The surface this binder covers on osmotically inducible protein C from Bacillaceae is formed mostly by helices, where a small hydrophobic patch lies among lysines and an arginine. The binder is a 66-residue miniprotein. All structures and binding outcomes here are computational estimates, and none has been measured.

Target: MKFNYADEAFETEFEFGKLTISGDEEKGFRPFQLMVSSIAVCGGSVLRKVLVKQRMEVSGLQIEAEVTRDPERANRLTEIRLHYIIEGEQLVESKVAKAVELASKNCPMAQTVIDCVNIEETFEIRKN

Starting design: SPYSSDAERLAAQEALLQEVRDKAEQGESKEVLEDVILRIIFLTIQMPGHAEADRILDQAYEVKDQ

The binder's second helix lays Leu38, Ile41 and Phe42 across the patch around target Val50 and Leu102, while its third helix meets target Lys53 and Arg55. Each round is compared with the template, the best design so far.

## Round 1: Position 61

Is the tyrosine 61 to leucine variant predicted to bind worse? Yes, far worse. Tyr61, on the third helix, hydrogen bonds to the backbone of target Lys53 and rests against Arg55. Leucine still touches Arg55 but has no polar group, so the missing bond is a likely cost.

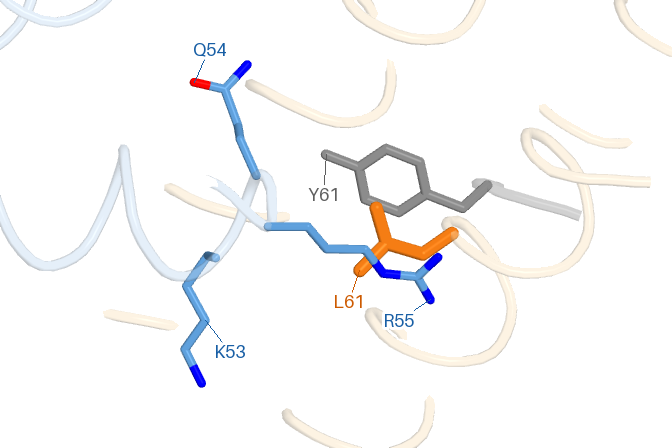
Tyrosine 61 to leucine near target Lys53, Gln54 and Arg55, with the old side chain gray, the new one orange and target residues blue. Each close-up shows one of several predicted models, with close polar atoms joined by dashes; the text goes by what most predictions agree on, which may be fewer bonds.

## Round 2: Position 45

Would isoleucine 45 to glutamate be expected to mature affinity? No, predicted affinity erodes sharply. Ile45, on the second helix, lies against target Lys49. Glutamate keeps that contact and forms a salt bridge with Lys53, but binder Asp54 loses its own bridge to that lysine. The charge pair merely moves, perhaps at the expense of useful hydrophobic packing.

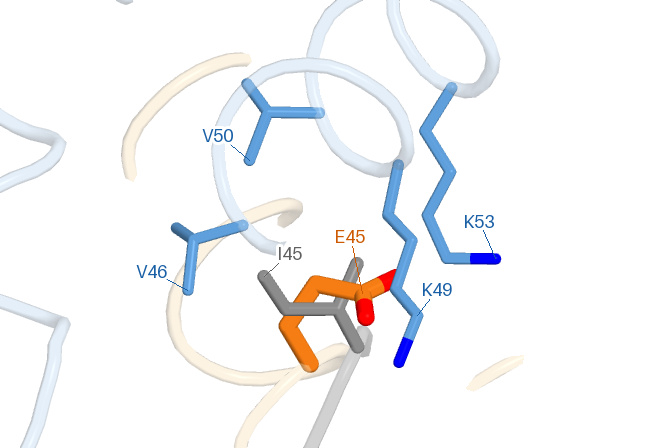
Isoleucine 45 to glutamate beside target Lys49 and Lys53.

## Round 3: Positions 31 and 38

Is glutamate 31 to tryptophan with leucine 38 to isoleucine an upgrade or a downgrade? A predicted downgrade. Position 31 only grazes the target, at Lys98 before and Ser94 after. Ile38 keeps target Lys98 and Leu102 but trades Gln54 for Val50 and Ala99, and binder Tyr61 loses its backbone hydrogen bond. Either substitution could be responsible.

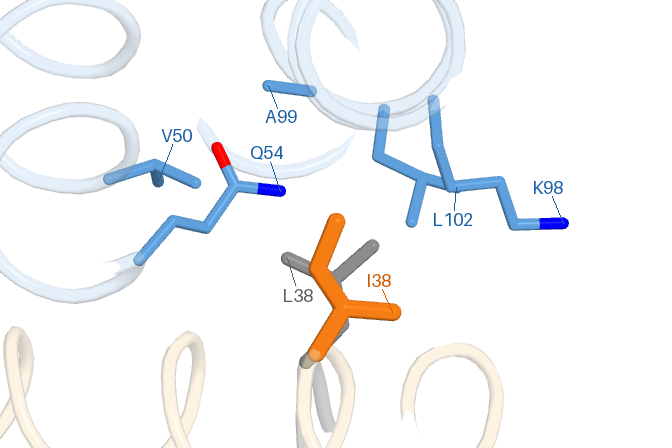
Leucine 38 to isoleucine among target Val50, Gln54, Lys98, Ala99 and Leu102.

## Round 4: Positions 41 and 42

What do isoleucine 41 to serine and phenylalanine 42 to threonine do to binding? They weaken it in the prediction. Ser41 hydrogen bonds to target Gln54 but gives up packing against Val50 and Lys53. Thr42 leaves Val50 and only brushes Leu102 and Asn106. New contacts elsewhere apparently cannot make up for the exposed patch.

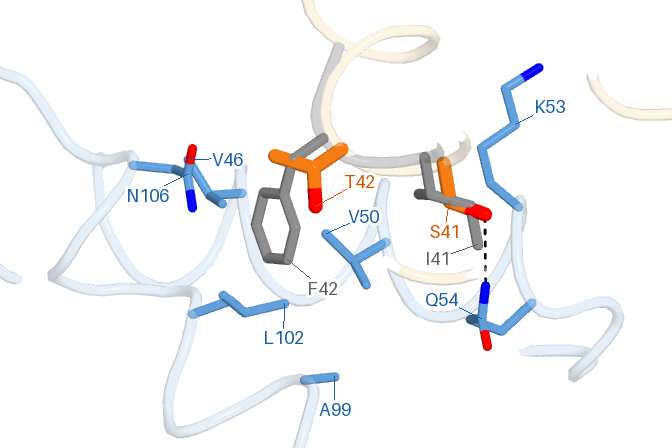
Isoleucine 41 to serine and phenylalanine 42 to threonine near target Val50, Gln54, Leu102 and Asn106.

## Round 5: Positions 41 and 54

With isoleucine 41 to glycine and aspartate 54 to arginine, is the binder expected to bind worse? Yes, much worse, and the model cannot place it reliably. Glycine removes the side chain that covers target Val50, while arginine replaces the third helix's acidic partner for Lys53 with a like charge. Both are plausible causes.

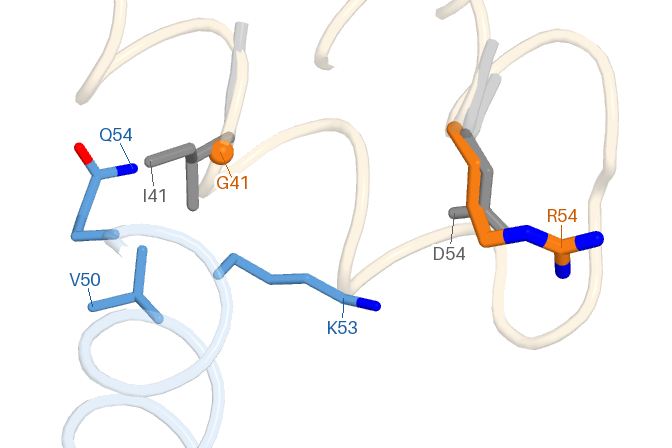
Isoleucine 41 to glycine and aspartate 54 to arginine near target Val50, Lys53 and Gln54.

## Round 6: Position 34

Does glutamate 34 to lysine count as affinity maturing? No, computed affinity falls steeply, and no dependable binding mode emerges. Glu34, on the second helix, forms a salt bridge with target Lys95. Reversing its charge probably turns attraction into repulsion.

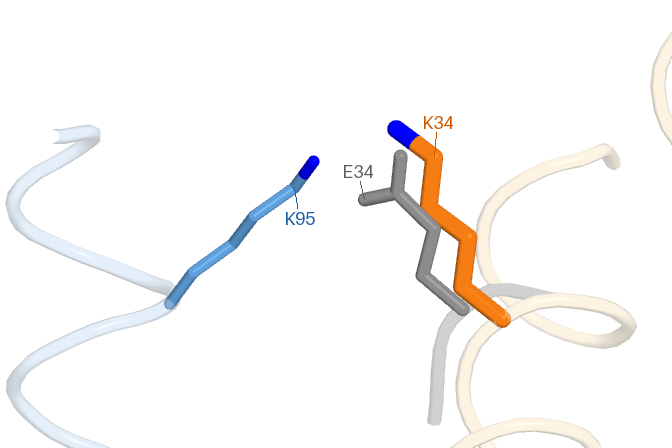
Glutamate 34 to lysine by target Lys95.

## Round 7: Positions 38 and 42

Is leucine 38 to phenylalanine with phenylalanine 42 to leucine a step up or down? A step down in predicted binding. Phe38 retains target Gln54 and Lys98 but loses Leu102, and Leu42 makes no lasting contact. Neither position now covers Leu102, which may explain the decline.

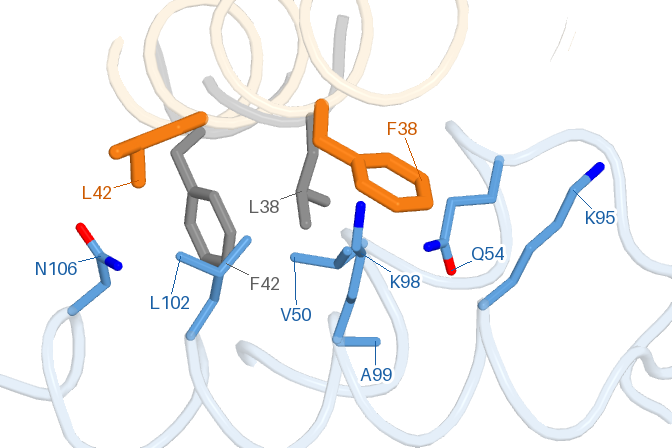
Leucine 38 to phenylalanine and phenylalanine 42 to leucine around target Val50, Lys98 and Leu102.

## Round 8: Positions 1 and 32

What do serine 1 to glycine and valine 32 to alanine do? Nothing notable; predicted binding holds steady. Neither the terminal loop position nor this second-helix position engages the target, before or after. The starting design remains the template.

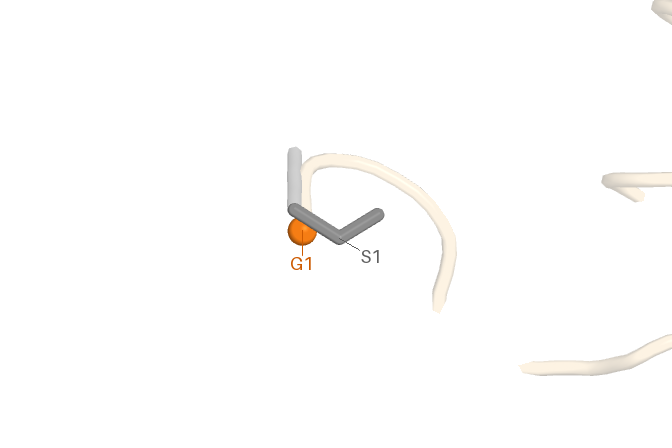
Serine 1 to glycine, with no target residue near enough to draw.

## Round 9: Positions 41 and 45

Will isoleucine 41 to leucine with isoleucine 45 to phenylalanine bind worse in the model? Yes, far worse, with no trustworthy placement. The original isoleucines fit against the target stretch from Lys49 to Gln54. Both replacements are hydrophobic, so shape is the likelier problem.

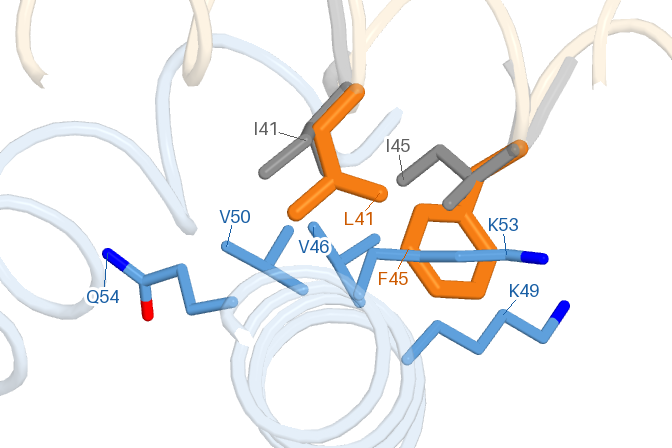
Isoleucine 41 to leucine and isoleucine 45 to phenylalanine, laid onto the template's pose near target Lys49, Val50 and Lys53.

## Round 10: Position 45

Would isoleucine 45 to phenylalanine alone mature affinity? No, it greatly erodes predicted affinity. The ring reaches beyond target Lys49 to Val46, Val50, Lys53 and Asn106, but binder Ile41 and Phe42 both lose Val50. It seems to crowd its neighbours off the patch, and could by itself account for round 9.

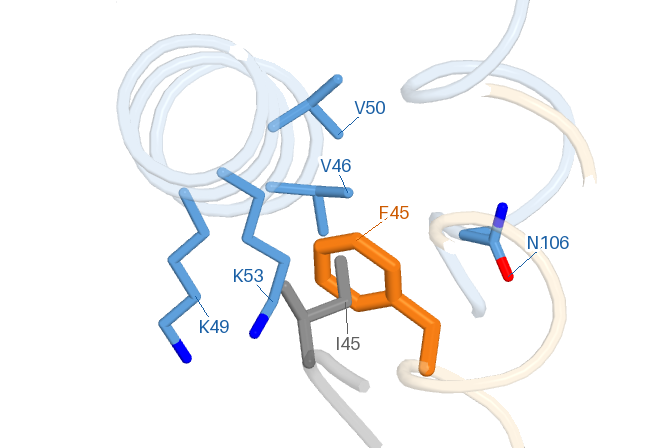
Isoleucine 45 to phenylalanine among target Val46, Lys49, Val50, Lys53 and Asn106.

## Round 11: Position 38

Is leucine 38 to lysine an upgrade or a downgrade? A large predicted downgrade, leaving the binder's placement uncertain. Leu38 nestles against target Gln54, Lys98 and Leu102. Lysine would bring a positive charge to a hydrophobic spot already bordered by one.

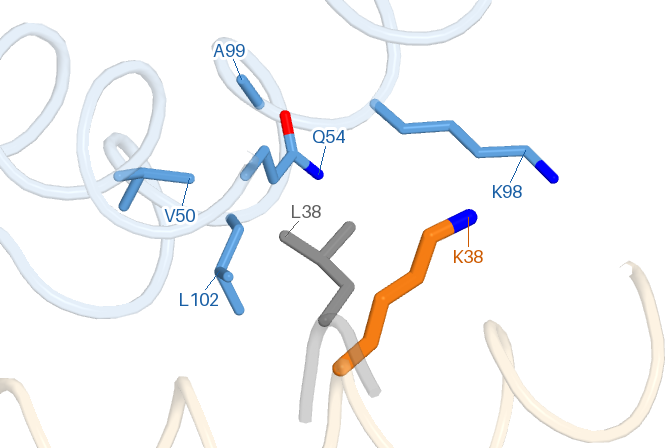
Leucine 38 to lysine near target Gln54, Lys98 and Leu102.

## Round 12: Positions 45 and 61

What happens with isoleucine 45 to phenylalanine and tyrosine 61 to valine? Predicted binding weakens drastically, and no convincing complex forms. Phe45 is already costly alone, and valine cannot supply tyrosine's hydrogen bond to the target Lys53 backbone. Valine's own share is unknown.

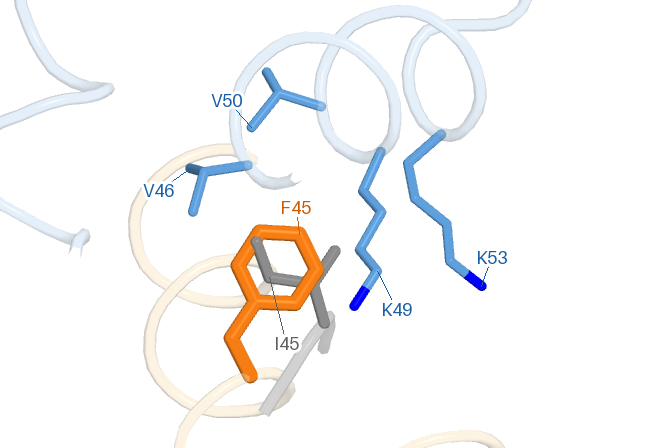
Isoleucine 45 to phenylalanine beside target Val46, Lys49, Val50 and Lys53.

## Round 13: Position 34

Is the glutamate 34 to methionine variant going to bind worse? Yes, according to the prediction. Methionine gives up the salt bridge with target Lys95 and merely skims Gln54. A neutral side chain costs less than round 6's positive one, suggesting that charge matters here.

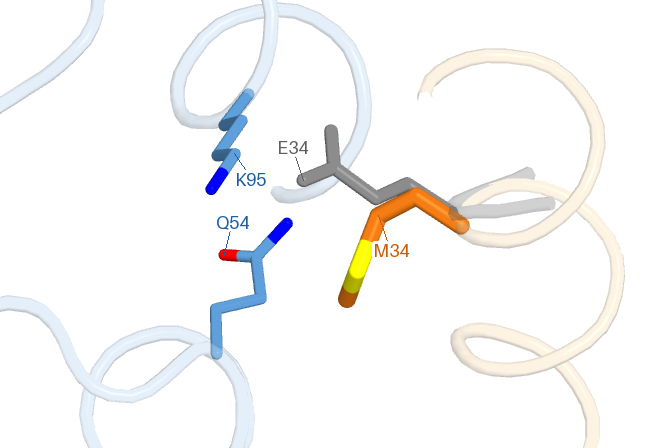
Glutamate 34 to methionine near target Gln54 and Lys95.

## Round 14: Positions 38 and 61

Would leucine 38 to phenylalanine with tyrosine 61 to lysine mature affinity? No, modelled affinity drops heavily, without a reliable docked arrangement. The ring may fit poorly where leucine meets target Leu102, and Lys61 would put a positive charge beside Arg55. The two effects cannot be separated.

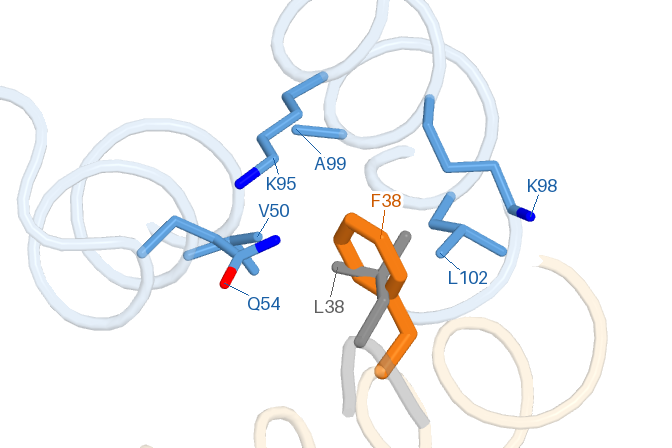
Leucine 38 to phenylalanine near target Gln54, Lys98 and Leu102.

## Round 15: Position 42

Is phenylalanine 42 to leucine alone an upgrade or a downgrade? A predicted upgrade. Leucine lets go of target Val50 but keeps Leu102 and Asn106, and binder Thr44 comes to rest on Lys53. The smaller side chain may let the helix settle better, though the contacts do not establish this. The result points to Phe38 as the liability in round 7. This variant becomes the template.

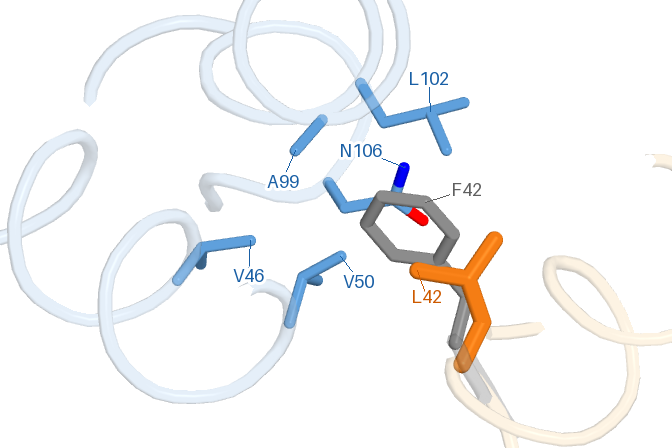
Phenylalanine 42 to leucine near target Val50, Leu102 and Asn106.

## Round 16: Positions 42 and 61

What do leucine 42 to glutamate and tyrosine 61 to histidine do to binding? They strengthen it in the model. Glu42 preserves the packing against target Leu102 and Asn106, adding a salt bridge with Lys105 and a hydrogen bond to Asn106. His61 keeps the bond to the Lys53 backbone and the Arg55 contact, and also meets Gln54. Binder Ile45 shifts from Lys49 to Lys53 and Asn106. Neither substitution can be credited alone, and both are carried forward.

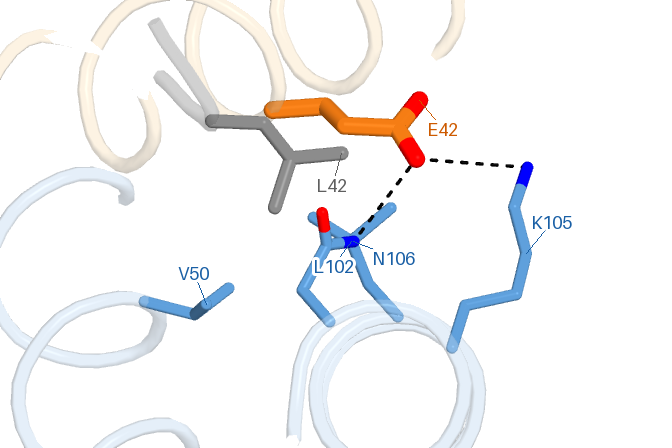
Leucine 42 to glutamate among target Val50, Leu102, Lys105 and Asn106.

## What the target wants

The best design is that of round 16, which differs from the start by Glu42 and His61. It is predicted to bind far better than the starting design, through a confidently modelled interface.

Final design: SPYSSDAERLAAQEALLQEVRDKAEQGESKEVLEDVILRIIELTIQMPGHAEADRILDQAHEVKDQ

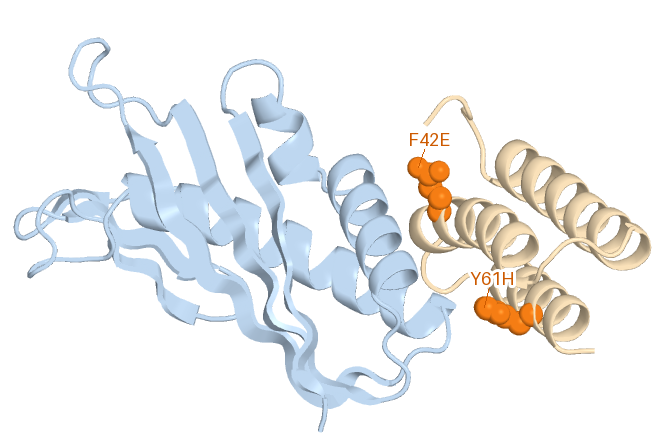
The final complex, with the target pale blue, the binder pale orange and the changed side chains as orange spheres.

The predictions favor a compact hydrophobic centre, with binder Leu38 on target Leu102, Ile41 on Val50, and Ile45 beside them. Around it they favor acids facing basic target residues: Glu34 with Lys95, Glu42 with Lys105, and the untested Asp35 with Lys98 and Asp58 with Arg55. Position 42 also accepts leucine, while position 61 does best with a ring that can hydrogen bond to the Lys53 backbone.

They argue against positive charges at 34 or 38, phenylalanine or glutamate at 45, and leucine at 61. Bulk at 38 and a small side chain at 41 also look unfavorable, though both were tried only alongside other substitutions.